Side-chain substitutions in a minibinder against a Deinococcus response regulator receiver protein

A binder for this site on a Deinococcus response regulator receiver protein must fit a surface where nonpolar and charged side chains lie close together on helices and loops. Covering the nonpolar groups can strip water from their charged neighbors, a cost that the interface has to repay.

Target sequence: MNRSGHVLIVEDNPADVELVRASVEDCGLLHHLHFVRDGEEALLFLRREGLHADAPQPRLVILDLNMPRLSGLEVLAALRAERLEVPAVIFTSSGDDGDRRRALALGAAAYLMKPVRFAEFCRVITALLQEHVPPLP

Starting design, a helical minibinder of 81 residues: SNFKKYQPIIEEVVEDVKEEIKKKGKVTLAELEDLLKKNYPDLLEKVPKTIVMATVIMRLKGSTDEELEAFFDESLEDKNQ

This is the structural model for those sequences.
């Protein structure tokens, strides 16, 4: 079933949120982006609970590891335990090999380091969306 | 606040971007990054590039001083963890 190009982005830092939004605009991409700022709200969105009862089913979750209250690794664990079948890609500044191994073991579809140059950041986000969220018909 | 400390130079960046928009019709994020690296290296030594870029974008979209102060200070606090 086609999920109409919806993407959930879980990112705590307001500047990173604005830059992801601006990157999609810069590239002319028409994906439907949904932003939440912590892991607990991400799970409410994916379960369609509370304020997210009418949330669309995303085709992709882009997940940072370093968040308050519920970390990205804890979100991954919950997705696996609850059998919420949505690809989750880790997109983070963390270079910790232990975090990478744990994320992949918990079923992350990929583990991506945020690049230092913004042109590269835009390229990575665009490639990720094109791979996992094909354009709307 | 940290925003107030950097606000005068951030507004200079905003004006530079407005001039480029007048000349070229738009300024991409890569072009904003290059403008900052070329003309504002001292700012980038003190404030993470992503925060500067996001703050400039928000001002261009019409955010108030109050909104930018909250945004900038929260973003900088998170980056320093």
């Amino acid at each position: 079933m086609n999920r109409s190009g919806h993407v959930l982005i879980v990112e705590d830092n307001p500047a990173d949120v604005e830059l992801v939004r601006a990157s999609v605009e810069d590239c002319g991409l028409l994906h439907h982006l949904h932003f939440v700022r912590d892991g607990e709200e991400a799970l409410l969105f994916l379960r369609r609970e509370g304020l997210h009862a009418d949330a669309p089913q995303p085709r992709l979750v882009i997940l940072d590891l370093n968040m308050p209250r519920l970390s990205g690794l804890e979100v991954l664990a919950a997705l696996r335990a609850e059998r919420l079948e949505v690809p989750a890609v880790i997109f983070t500044s963390s270079g910790d090999d232990g975090d990478r191994r744990r994320a992949l073991a918990l079923g992350a579809a990929a583990y991506l380091m945020k690049p230092v140059r913004f042109a590269e950041f835009c390229r990575v986000i665009t490639a990720l969306l094109q791979e996992h969220v094909p354009p709307l018909p | 606040s940290n925003f107030k400390k950097y606000q005068p130079i951030i507004e200079e960046v905003v004006e530079d971007v407005k001039e480029e928009i007048k000349k070229k019709g738009k300024v991409t994020l890569a072009e904003l990054e290059d403008l900052l690296k070329k003309n504002y290296p001292d700012l980038l030594e003190k404030v993470p590039k992503t925060i500067v870029m996001a703050t400039v974008i928000m001002r261009l979209k019409g955010s108030t001083d109050e909104e930018l102060e909250a945004f900038f200070d929260e973003s900088l606090e998170d980056k320093n963890q």

All structures here are predicted, and each binding outcome is calculated from the modelled interface rather than measured. Each trial modifies the working design, the best so far, and is compared with it.

The first trial makes S75->Y in binder helix 4, where serine hydrogen bonds to the backbone of target A15 and, through its own backbone, to N13. The calculation disfavors the substitution. No reliable binding arrangement emerges, perhaps because a ring cannot fit so near the target backbone.

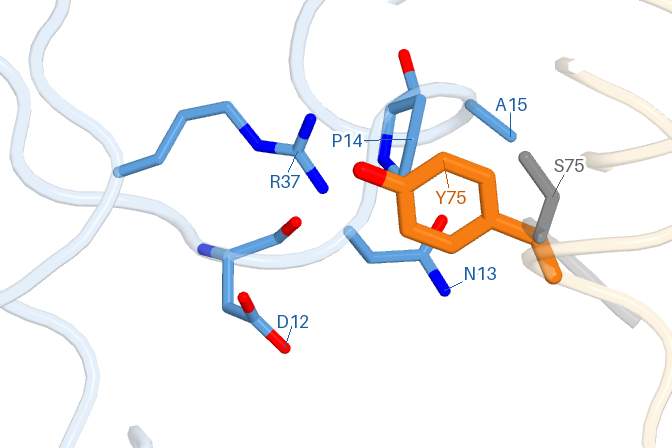
S75->Y overlaid on the earlier pose near target D12, N13, P14, A15 and R37, with the old side chain gray, the new one orange and target residues blue. The close-ups each come from a single predicted structure, whose polar contacts are dashed; the discussion ignores those that don't recur across predictions.

F71->Y adds a hydroxyl to a binder ring resting against target P14, A15 and E18. The predicted effect is negative, and the variant's placement is uncertain. Burying a hydroxyl without a partner may be the cost.

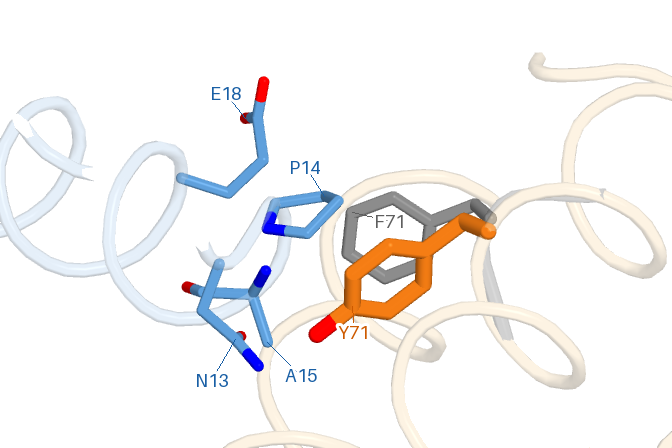
F71->Y overlaid on the earlier pose near target P14, A15 and E18.

In binder helix 3, T50->N and K61->R replace a threonine touching target L19 and a lysine paired with target E25. Predicted binding is essentially unchanged, and neither is kept. Binder N50 hydrogen bonds to target D16 and R61 preserves the salt bridge, but binder S75 and K79 lose their bonds to target A15 and D16, respectively. Gains and losses may cancel.

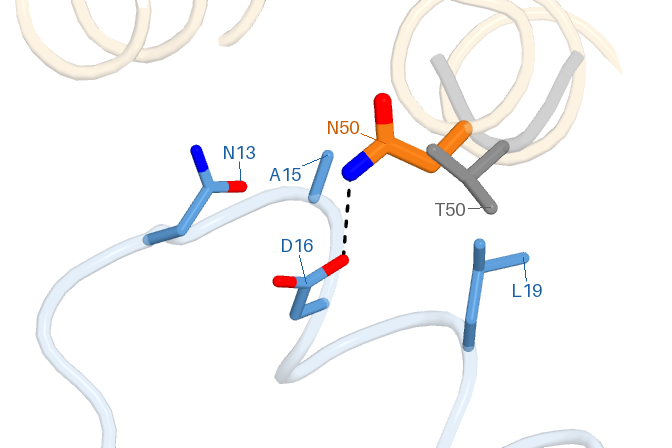
T50->N beside target N13, A15, D16 and L19.

E74->Q neutralizes a glutamate that contacts target P14 and forms a salt bridge with target R37. This is predicted to impair binding, leaving no well-defined complex. Since glutamine is similar in size, the charge probably matters.

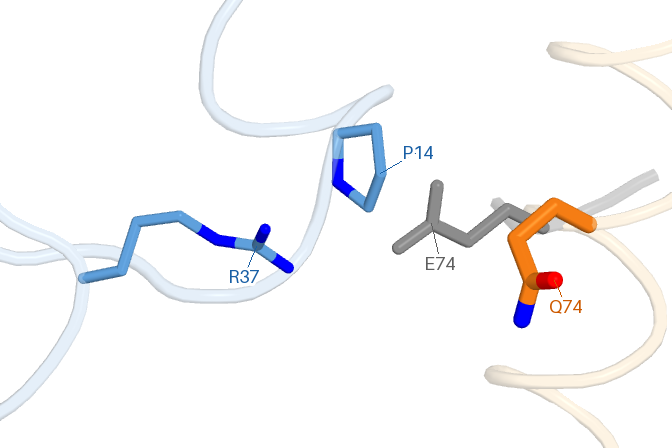
E74->Q beside target P14 and R37.

The next trial combines S75->V, at the serine bonded to target N13 and A15, with D78->K, at an aspartate close to target D12. The pair is disfavored by the calculation and cannot be positioned reliably. Valine lacks serine's hydroxyl, a possible cause, though this trial alone cannot separate the substitutions.

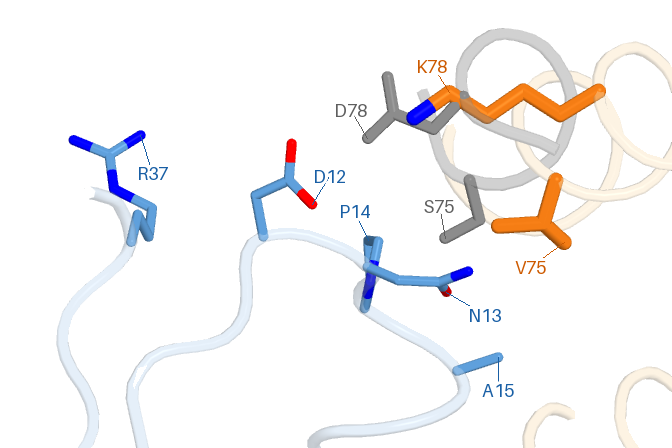
S75->V and D78->K near target D12, N13, A15 and R37.

D34->Y and T50->L alter a salt-bridge partner of target R117 and the threonine against target L19. Their predicted effect is negative, with no dependable contacts to inspect. Either lost charge or added bulk could be responsible.

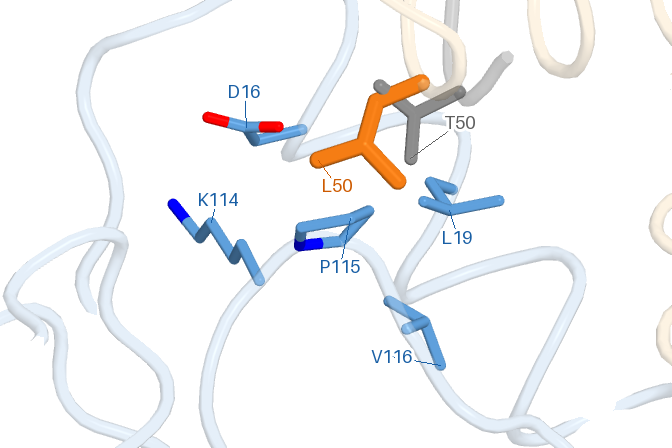
T50->L near target D16, L19 and V116.

E33->R reverses a charge in binder helix 2, where glutamate lies against target R117 and F118 and hydrogen bonds to the F118 backbone. The calculation disfavors it and leaves the docking unresolved. Arginine probably repels R117, and its side chain cannot accept that hydrogen bond.

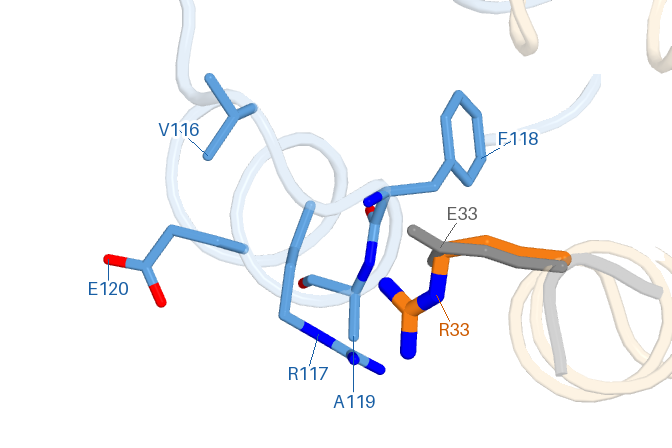
E33->R overlaid on the earlier pose near target R117, F118 and A119.

L29->K replaces a leucine nestled among target A22, S23, D26 and F118. It is predicted to impair binding, and the starting sequence remains the working design. The bound geometry is uncertain, but a charge plausibly suits this partly nonpolar patch poorly.

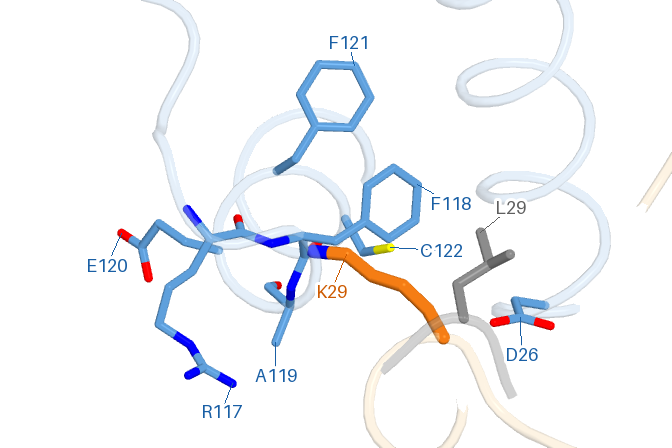
L29->K overlaid on the earlier pose near target D26, F118 and C122.

D78->K is then tried alone, at the aspartate facing the like charge of target D12. The calculation strongly favors it, and it enters the working design. Binder K78 lies along target D12 and N13 and forms a salt bridge with D12. Turning repulsion into attraction appears to outweigh both the proximity of target R37 and the loss of the bridge from binder K79 to target D16. The result also points to valine as the liability in the earlier pair.

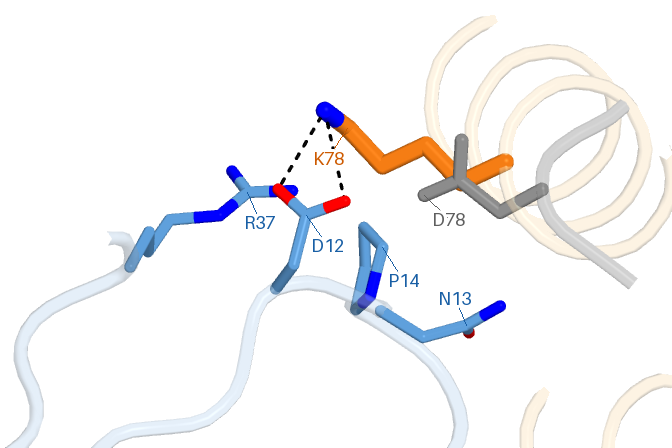
D78->K beside target D12, N13, P14 and R37.

K37->D and K49->E replace one lysine near target R117 and another hydrogen bonded to the backbone of target V116. The predicted effect is positive, and both are carried forward. Both new carboxylates form salt bridges with R117, as binder E33 now does too. Binder E49 and E33 also hydrogen bond to the target backbone at F118 and A119, respectively, while binder L29 and A30 give up some contact. An acidic surround probably suits the arginine, although neither substitution can be credited alone.

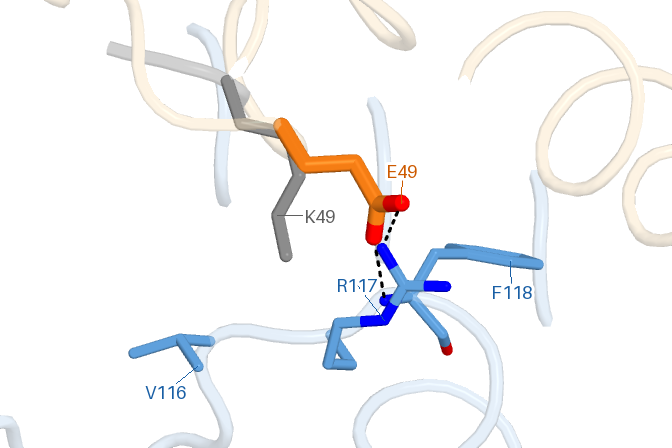
K49->E beside target V116, R117 and F118.

M58->K changes a methionine lying against target E18. The calculation shows little difference, so methionine stays. Lysine touches E18 without forming a salt bridge, suggesting that a nearby opposite charge is not sufficient by itself.

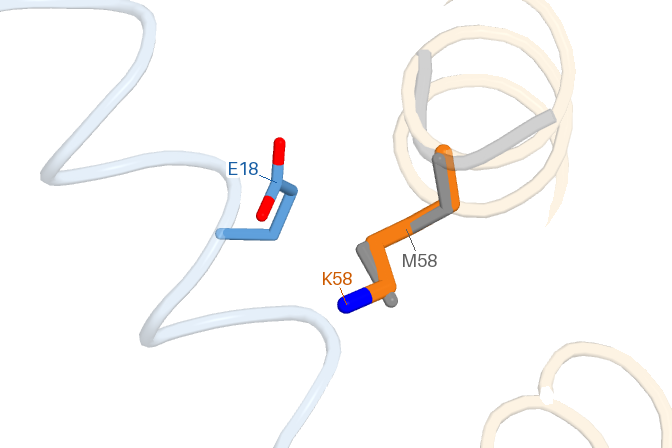
M58->K beside target E18.

D37->Q and T50->W replace an aspartate paired with target R117 and the threonine on target L19. Together they are predicted to impair binding severely. Binder W50 contacts target L19 and hydrogen bonds to target D16, but binder Q37 makes only a hydrogen bond to R117, and binder E49 loses its bridge to that arginine. The missing charge, displacement by the large ring, or both may disrupt the acidic cluster.

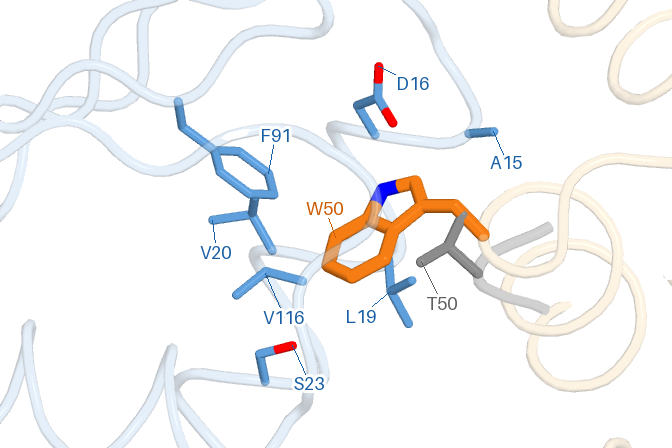
T50->W near target D16, L19 and V116.

L29->F enlarges the leucine now contacting target A22, D26 and F118, while L44->Y changes a binder loop residue that only grazes target R117. The calculation favors the pair, and both join the working design. Binder F29 retains the leucine's contacts and extends to target S23, A119 and C122. Binder L32 and E49 also settle against target F118, and binder E33 against A119. Binder Y44 makes no persistent target contact, so fuller packing by F29 is the likelier explanation, though it is not tested separately.

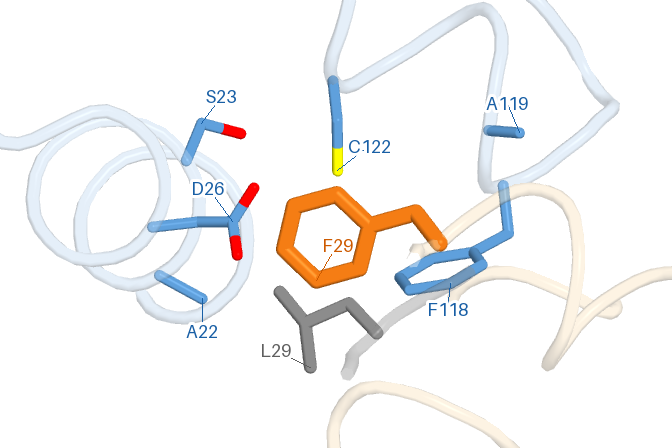
L29->F among target A22, S23, D26, F118, A119 and C122.

L32->F and A54->R enlarge a leucine touching target F118 and an alanine set against target A15, E18 and L19. The predicted effect is strongly negative. Binder R54 gains a salt bridge with E18 but leaves L19, F32 has no lasting target contact, and F29 withdraws from target S23, A119 and C122. Extra bulk at either position may pry the surfaces apart.

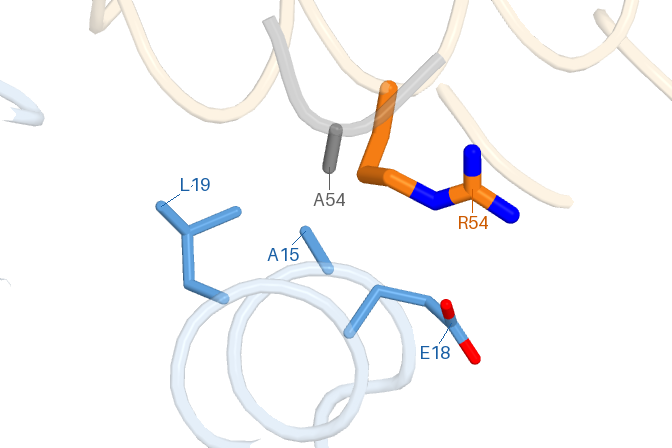
A54->R beside target A15, E18 and L19.

E33->Y and E49->S remove glutamates that pair with target R117 and bond to the adjoining backbone. The calculation disfavors this variant. Binder Y33 hydrogen bonds to R117 and S49 to the backbone of target V116 and F118, while binder F29 loses some packing. Neutral hydrogen bonds apparently do not make up for the salt bridges.

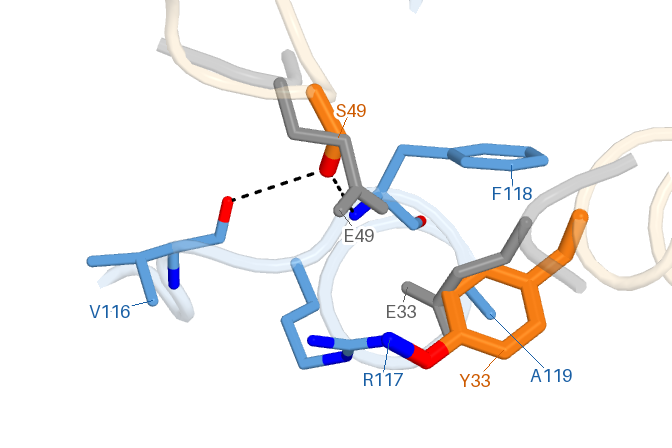
E33->Y and E49->S near target V116, R117, F118 and A119.

K26->L changes a binder loop lysine in marginal contact with target D26, and E49->K reverses a charge paired with target R117. Predicted binding is greatly impaired. Binder L26 has no consistent target contact, K49 touches target V116 while bringing positive charge near R117, and F29 again loses part of its patch. Repulsion at position 49 is a plausible cause, but the loop substitution may contribute.

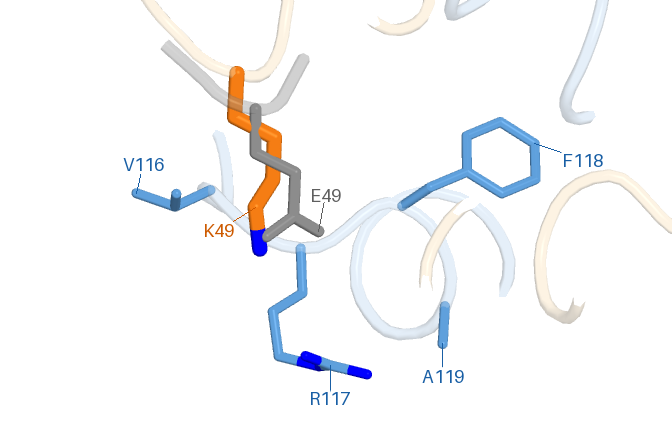
E49->K near target V116, R117, F118 and A119.

The best design overall carries L29->F, K37->D, L44->Y, K49->E and D78->K. The calculation strongly favors it over the starting design, and its interface is predicted with confidence.

Final sequence: SNFKKYQPIIEEVVEDVKEEIKKKGKVTFAELEDLLDKNYPDLYEKVPETIVMATVIMRLKGSTDEELEAFFDESLEKKNQ

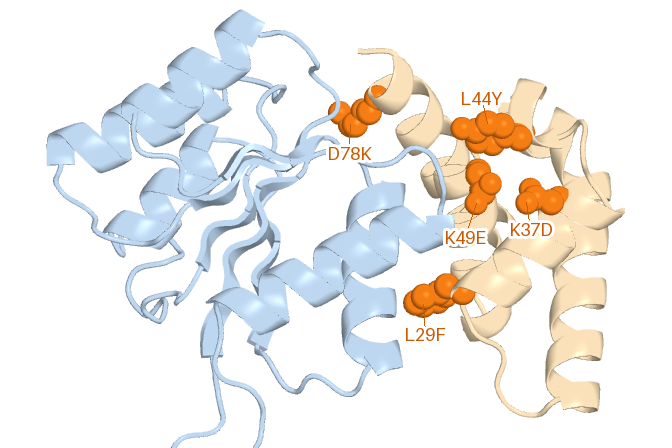
The final complex, with the target pale blue, the binder pale orange and side chains that differ from the start as orange spheres.

Against this target, the predictions favor matched charges around closely fitted packing. Acidic side chains at binder positions 33, 37 and 49 surround target R117, with the glutamates also bonding to the neighboring backbone. On binder helix 4, the preference is for lysine at 78 opposite target D12, glutamate at 74 opposite target R37, a small hydrogen-bonding serine at 75, and phenylalanine rather than tyrosine at 71. The favored packing places a large nonpolar residue at binder position 29 beside target F118, and retains leucine at 32, threonine at 50 and alanine at 54, although the evidence against enlarging those three comes only from paired substitutions. The predictions argue against positive charge near target R117, lysine at binder position 29, and added bulk that gains a local contact while loosening the rest of the interface.